# Changing an antibody Fv against a transthyretin/hydroxyisourate hydrolase domain-containing protein

The target was a transthyretin/hydroxyisourate hydrolase domain-containing protein.

Target sequence: MKLVVSVMDGTNGQPADGLSVRLEQFGLDGWRRIWKGITGEDGRSGCAVSPGEIDGFSRLTLETDRYFATLGLRPFYSHITVELSGGEPHDRQELSVVLTPHGYVVCGAG

Starting Fv, numbered sequentially along each chain: VH: QVQLVQSGAEVKKPGSSVKVSCKASGGSLKKYPVSWVRQAPGQGLEWMGGILVRLGDTNYAQKFQGRVTITADESSAYMELSSLRSEDTAVYYCATEVFKRRRVDSNYWGQGTLVTVSS VL: DIQMTQSPSTLSASVGDRVTITCRASQNVDDLVAWYQQKPGKAPNLLIYKASLLVTGVPSRFSGSGSGTEFTLTISSLQPDDLATYYCQQRSNRPTFGQGTKVEVK

A model of the two together, with the target as the first chain:
Amino acid sequence: MKLVVSVMDGTNGQPADGLSVRLEQFGLDGWRRIWKGITGEDGRSGCAVSPGEIDGFSRLTLETDRYFATLGLRPFYSHITVELSGGEPHDRQELSVVLTPHGYVVCGAG
Amino acid sequence: QVQLVQSGAEVKKPGSSVKVSCKASGGSLKKYPVSWVRQAPGQGLEWMGGILVRLGDTNYAQKFQGRVTITADESSAYMELSSLRSEDTAVYYCATEVFKRRRVDSNYWGQGTLVTVSS
Amino acid sequence: DIQMTQSPSTLSASVGDRVTITCRASQNVDDLVAWYQQKPGKAPNLLIYKASLLVTGVPSRFSGSGSGTEFTLTISSLQPDDLATYYCQQRSNRPTFGQGTKVEVK
């Protein structure tokens, strides 16, 4: 399965380039990072994960405070964390995000 | 079914090091974290650290920072503890968990390795 | 590190009794608490994770509850096979165990 995050910066209408993301899984040693990435010029980042790596509790965190700091902005929230639903295997899952310093919208797409 | 088999008991002198191995049989540790827990005689459980075998990422209890090194390959994990003291006398366990559909399906523990530190 | 304090340290109970063990965390750990059973000479065995979720195959007489800093493990009707030492563990940040609760026959 491939997980893709696609992020648009709602303040300027452009892809959010350079946004750090991490995928974590909860287990016997707590939350462990199983992947990290950074969005590119197209605002996207993705990774391949196996079903065994996401069968438990997984979450995706977007490090938005660092992103807005590079733009000289102070966001109302520090980061966005989305707990992923474990589910049926798919070739690809996509998370679409539009963010501003004061709000965000997160939508799933299969 | 996964079984975790640990290396045998050891007797060590203060100031030396010990390396305990933990081998998976019938499966791979590649996708799962391996945790190390010790128990001194008559005492409770103490988490030492762990590794996600696939990524090599480690995390250690603050108490053991600088003395513990955890490593792994696809089928085995290793815990090395240096600068041993008599307080390090304990049974050392390795452990892992397997999830199915957001539920822990199985938890696996090695048989334990007694490490005795005495002068 | 987050400290986990269990009570009681020792509990005497009869077969059929309802047993309750509590665990307090030194700071908020959300629901990220696990409970283990350990019999003498054996490795621990996971019963419950995320405060209330039973591991596959654990008898339904075991239950867990709590969030934040206070957690409980309950055995609704104690069986002979349940005589053991029980440990809570937080998994929020660098896991730590409680000191254990020994359940003995009265």
């Amino acid at each position: 399965m491939k997980l893709v995050v696609s992020v648009m910066d709602g303040t300027n209408g452009q892809p959010a380039d350079g946004l750090s993301v991490r995928l974590e899984q909860f287990g016997l040693d707590g939350w462990r990072r199983i992947w990290k990435g950074i969005t590119g010029e197209d605002g996207r980042s993705g990774c391949a994960v196996s079903p065994g790596e996401i069968d438990g509790f997984s979450r995706l965190t977007l490090e938005t405070d660092r992103y807005f700091a590079t733009l000289g902005l102070r966001p109302f929230y520090s980061h966005i964390t989305v707990e992923l639903s474990g589910g049926e295997p798919h070739d690809r899952q996509e998370l679409s995000v539009v963010l501003t310093p004061h709000g965000y919208v997160v939508c799933g797409a299969g | 079914q996964v079984q975790l088999v640990q290396s045998g008991a050891e007797v060590k002198k203060p100031g030396s090091s010990v390396k305990v191995s933990c081998k998976a049989s019938g499966g791979s540790l590649k996708k799962y974290p391996v945790s190390w827990v010790r128990q001194a005689p008559g005492q409770g459980l103490e988490w030492m650290g762990g590794i996600l075998v696939r990524l090599g990422d480690t995390n250690y209890a603050q108490k053991f920072q600088g003395r513990v090194t955890i490593t792994a390959d696809e089928s085995s994990a290793y815990m090395e503890l240096s600068s041993l003291r008599s307080e390090d006398t304990a049974v050392y366990y390795c452990a892992t968990e397997v999830f199915k559909r957001r539920r822990v399906d199985s938890n696996y523990w090695g048989q334990g390795t007694l490490v005795t530190v005495s002068s | 590190d987050i400290q986990m304090t269990q009570s009681p340290s020792t509990l005497s109970a009869s077969v059929g009794d309802r047993v309750t063990i509590t665990c307090r965390a030194s700071q908020n750990v959300d629901d990220l608490v696990a409970w283990y059973q350990q019999k003498p000479g054996k490795a621990p065995n996971l019963l419950i994770y995320k405060a209330s979720l039973l591991v596959t195959g654990v008898p339904s007489r075991f239950s867990g509850s709590g969030s934040g800093t206070e957690f409980t493990l309950t055995i609704s009707s104690l069986q002979p096979d349940d005589l053991a030492t029980y440990y809570c563990q937080q998994r929020s940040n660098r896991p730590t165990f409680g000191q254990g609760t020994k359940v003995e026959v009265k």

All structures and shifts in binding came from computation, not from measurement.

## Mutant 1

Note on H:P33E, H:S35F and H:L55I: predicted binding fell far below that of the starting template. (H: and L: mark the binder's heavy and light chains; target residues have no prefix.)

H:S35 had rested against L28 and hydrogen-bonded to D29, H:P33 had grazed L28 and R32, and H:L55 had touched I34. The mutant could not be placed reliably, but phenylalanine may have crowded a site that suited a small hydroxyl group.

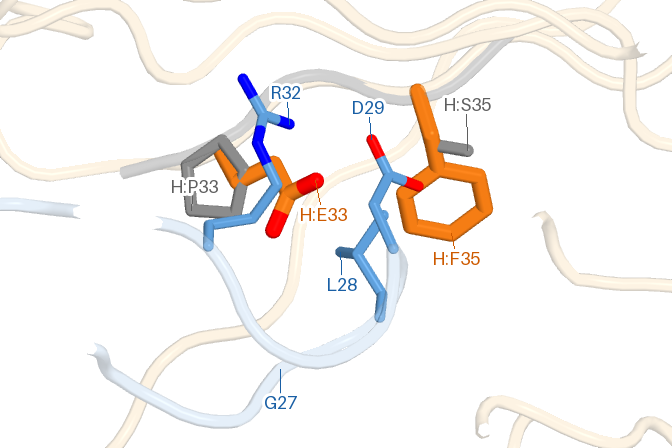
H:P33E and H:S35F laid onto the template's pose, with old side chains gray, new ones orange and target residues G27, L28, D29 and R32 blue. Throughout, dashed lines are the polar contacts of just the one model drawn; a bond that most other predictions lack is treated as absent in the text.

## Mutant 2

With H:L52K, H:T96D and H:R101Y in place, the binder was predicted to underperform the template by a wide margin. Only H:L52 had made substantial contact, with I34. No dependable structure emerged, though a lysine near the target's R32 and R33 could have been repelled.

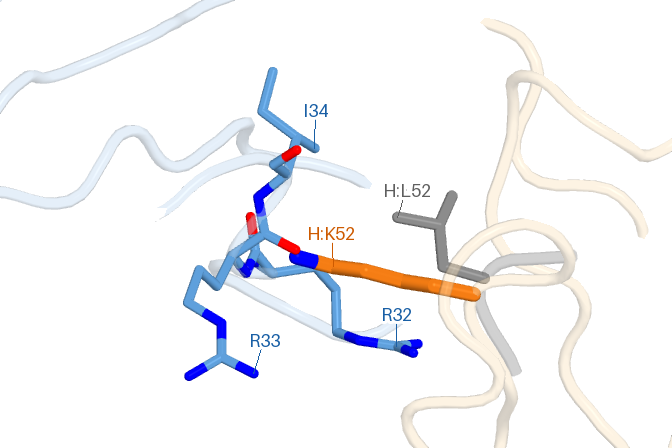
H:L52K on the template's pose, beside R32, R33 and I34.

## Mutant 3

Against the template, H:I51V, L:Y49T and L:R91E lost heavily on predicted binding. The first two positions had only brushed the target, whereas L:R91 had lain along F26, G27 and L28 and hydrogen-bonded to the G27 backbone. The new pose was uncertain, but glutamate could not have donated that bond.

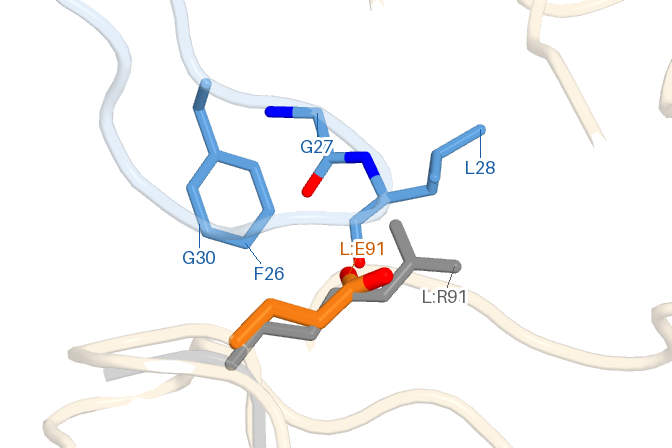
L:R91E on the template's pose, beside F26, G27, L28 and G30.

## Mutant 4

Binding-wise, the H:F99W mutant was predicted to be improved, and it became the template. In CDR-H3, phenylalanine had touched D55 and G56, while tryptophan covered F26, G27, G56 and F57. The larger ring probably helped by reaching two aromatic residues across the flat surface left by two glycines.

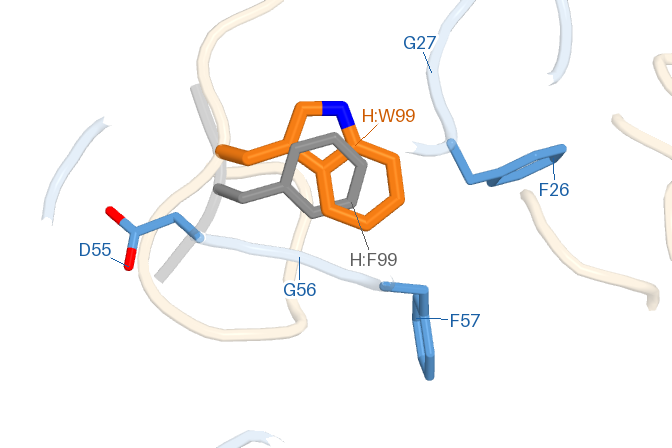
H:F99W with F26, G27, D55, G56 and F57.

## Mutant 5

Swapping in H:K31Y, H:L52I and L:R91I gave a much weaker predicted binder. H:Y31 settled against S50 and E53, and H:I52 met R32 instead of I34. L:I91 kept F26 and L28 but exchanged the G27 hydrogen bond for a backbone bond with G30. H:S35 also lost L28 and D29, suggesting a disturbed grip on that loop.

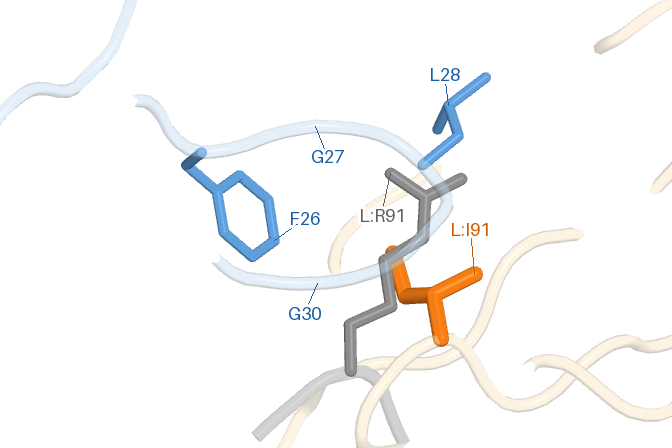
L:R91I with F26, G27, L28 and G30.

## Mutant 6

Note on H:P33T, H:N59M and L:S92K: predicted binding went up, and all three changes joined the template. H:T33 touched D29 where proline had touched L28, and L:K92, like the serine, only skimmed W31.

H:M59 leaned on R32, whereas asparagine had made no lasting contact. H:G50, H:L52 and H:D57 also gained interactions with R32, so closer enclosure of this arginine by CDR-H2 may explain the result.

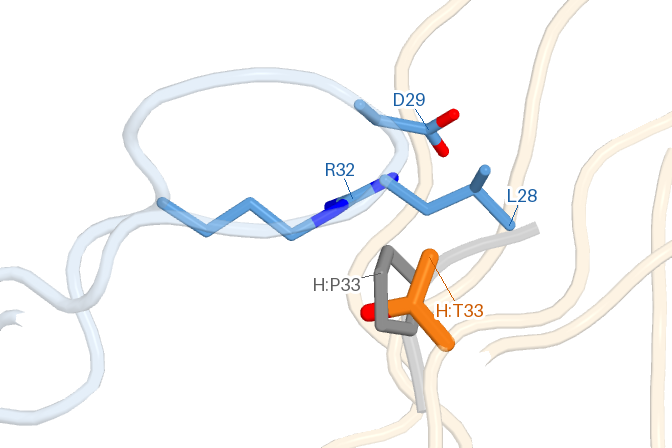
H:P33T with L28, D29 and R32.

## Mutant 7

With H:G50Y, H:T96A and H:E97F in place, the binder fell far short of the template in modelled binding. The H:G50 backbone had bonded to R32, H:E97 had pressed against L28, and H:T96 had grazed it. Two new rings may have overfilled this region, although no trustworthy pose was available to show it.

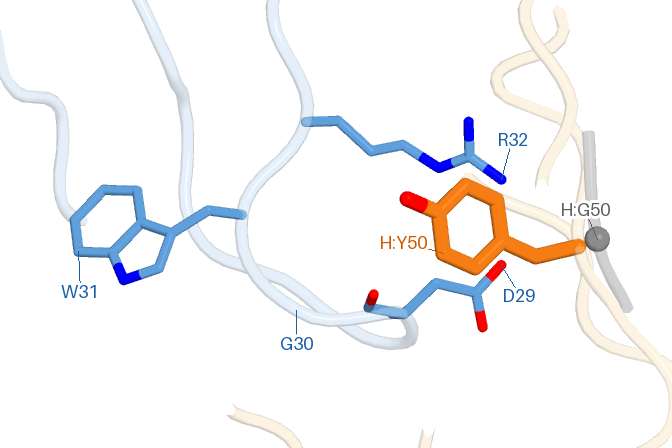
H:G50Y on the template's pose, beside D29, G30, W31 and R32.

## Mutant 8

Against the template, H:L52V, L:K50R and L:R91K lost on computed binding. H:V52 kept R32 and added I34, L:R50 added a salt bridge with E83, and L:K91 preserved arginine's contacts. These local contacts did not explain the decline. It may have arisen at R32, which lost its bond to H:G50 and its salt bridge with H:D57.

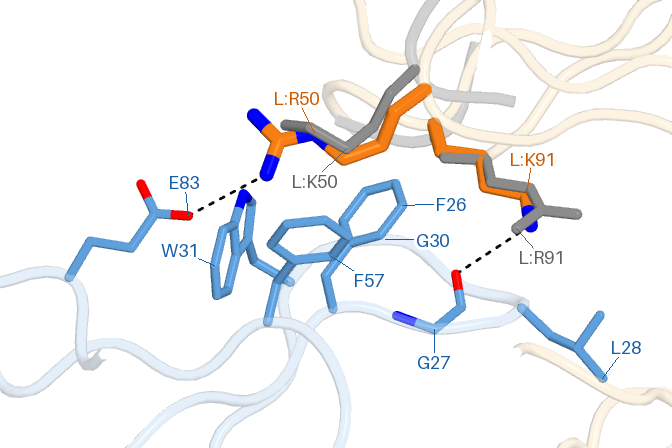
L:R91K and L:K50R with F26, G27, L28, G30, W31, F57 and E83.

## Mutant 9

In predicted binding, the mutant carrying H:T33P, H:S35G and H:A95V was essentially unchanged, so the template stayed. H:P33 touched both L28 and D29, and H:V95 remained marginal. The hydrogen bonds from H:S35 and H:W47 to D29 disappeared, perhaps offset by new contacts from H:K31 to G52 and D55.

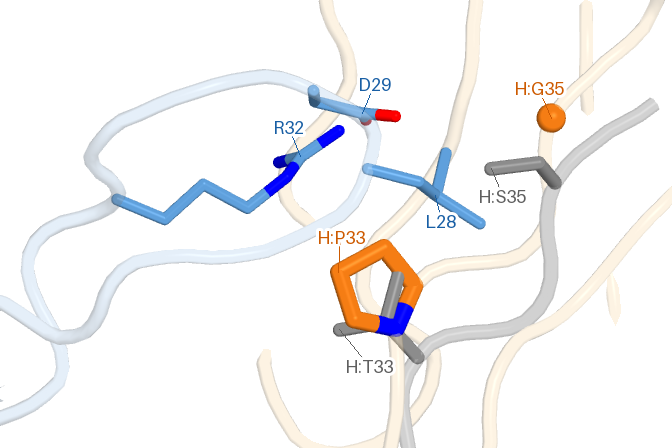
H:T33P and H:S35G with L28, D29 and R32.

## Mutant 10

Swapping in H:S35G, H:G50D and H:E97L left a binder expected to be far weaker. The old residues had engaged L28, D29 and R32, and the new contacts could not be established. Because mutant 9 had tolerated H:S35G, the other changes were likelier causes, with H:D50 possibly repelling D29.

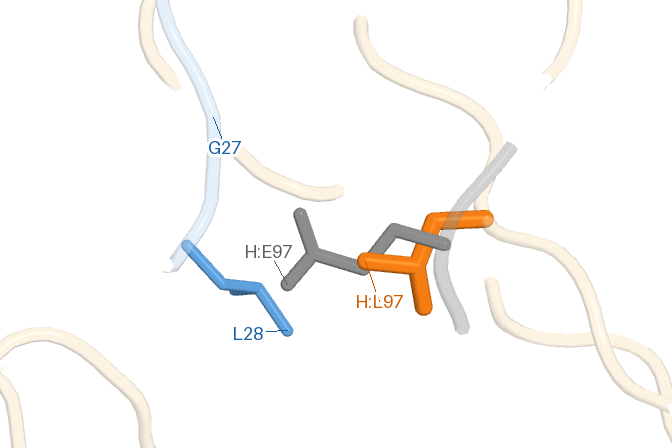
H:E97L on the template's pose, beside G27 and L28.

## Mutant 11

Note on H:R101G: predicted binding stayed about level, and the change was not kept. A hydrogen bond between backbones moved from D55 to G56. Such bonds need no side chain, which probably made the arginine dispensable.

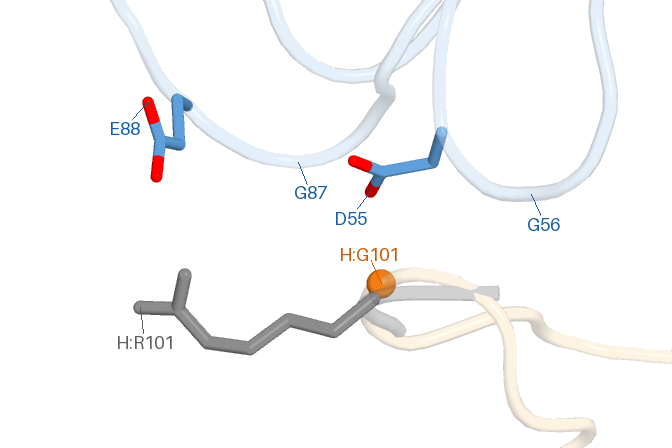
H:R101G with D55, G56, G87 and E88.

## Mutant 12

With H:G50Y, H:I51Y and L:K50Y in place, the binder was computed to underperform the template severely. L:Y50 retained F26 and F57, and H:Y51 found no stable partner. H:Y50 lay against D29 and R32 without glycine's backbone bond. R32 also lost its contact with H:L52 and its bond to the H:D57 backbone, as though the added bulk had displaced CDR-H2.

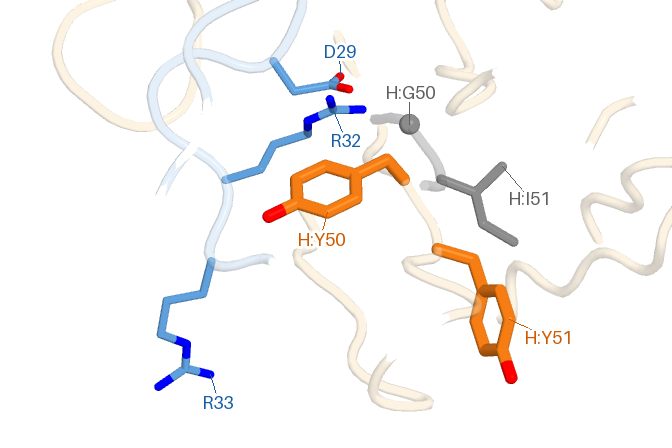
H:G50Y and H:I51Y with D29, R32 and R33.

## Mutant 13

Against the template, H:S106A roughly tied on predicted binding and was left out. Neither serine nor alanine made persistent contact with the target, so there was probably little to gain or lose.

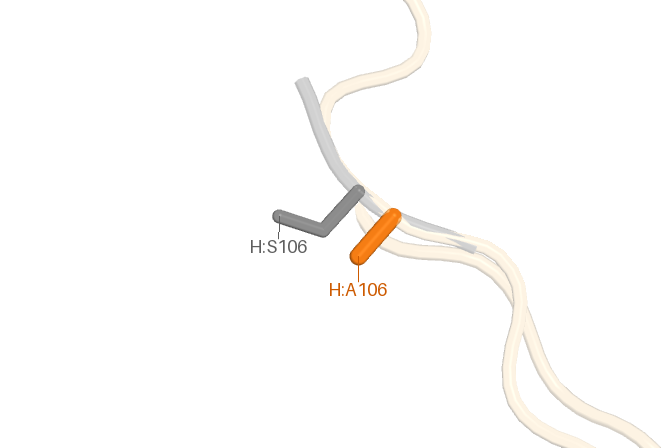
H:S106A, with no target residue near enough to draw.

## Mutant 14

Binding-wise, the mutant with H:Y32L, H:D57N and H:N107H was modelled as improved, and it became the template. H:L32 reached D55, which tyrosine had not, while H:H107 stayed out of contact.

H:N57 gave up aspartate's salt bridge but kept the backbone bond to R32, nestled against that residue, and added hydrogen bonds to it and to the R33 backbone. An amide both donates and accepts hydrogen bonds, which may have suited this strand. H:K31 also gained a backbone bond with D55, so the credit could not be assigned to one change.

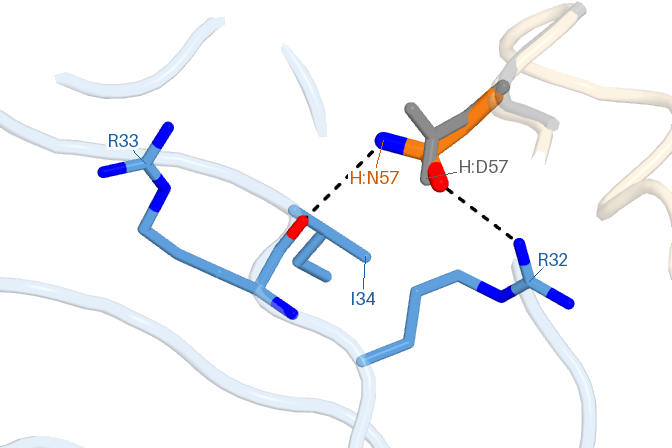
H:D57N with R32, R33 and I34, the old binder laid onto the new pose.

## Mutant 15

Swapping in H:T33P, H:N57D and H:M59N produced a weaker predicted binder, and the template was retained. H:P33 lost D29, H:D57 regained its R32 salt bridge but lost the R33 bond, and H:N59 scarcely reached R32. This supported the value of the three template residues as a group.

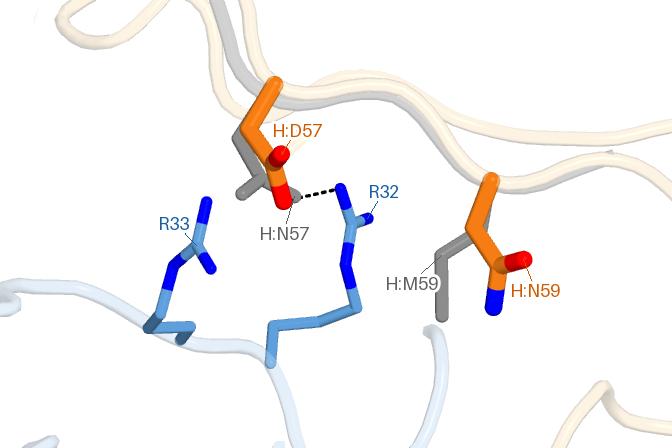
H:N57D and H:M59N with R32 and R33, the old binder laid onto the new pose.

## The resulting design

Mutant 14 was the best overall, with predicted binding far better than the start and a moderately confident modelled interface. It carried H:Y32L, H:P33T, H:D57N, H:N59M, H:F99W, H:N107H and L:S92K.

Final Fv: VH: QVQLVQSGAEVKKPGSSVKVSCKASGGSLKKLTVSWVRQAPGQGLEWMGGILVRLGNTMYAQKFQGRVTITADESSAYMELSSLRSEDTAVYYCATEVWKRRRVDSHYWGQGTLVTVSS VL: DIQMTQSPSTLSASVGDRVTITCRASQNVDDLVAWYQQKPGKAPNLLIYKASLLVTGVPSRFSGSGSGTEFTLTISSLQPDDLATYYCQQRKNRPTFGQGTKVEVK

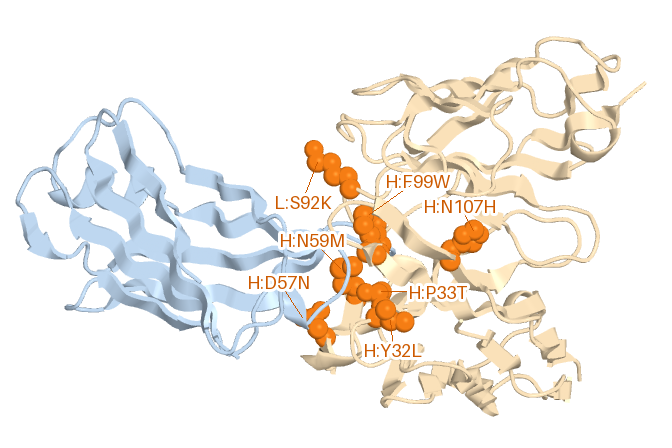
The final complex, with the target pale blue, the binder pale orange and side chains differing from the start as orange spheres.

The predictions favored a large aromatic residue, H:W99, across F26, G27 and D55 to F57, the only gain traced to a single change. Around R32 they favored an amide, H:N57, with nonpolar H:L52 and H:M59. The L28–D29 loop was held by small polar H:T33 and H:S35, alongside H:W47, H:E97 and L:R91, while positive H:R54 and H:R102 paired with E53 and E83.

The side chains of H:R101 and H:S106 appeared to matter little. The predictions disfavored combinations that put bulk or charge in place of H:G50, made H:E97 hydrophobic, or replaced H:L52 or L:R91, although none of those changes was tested alone.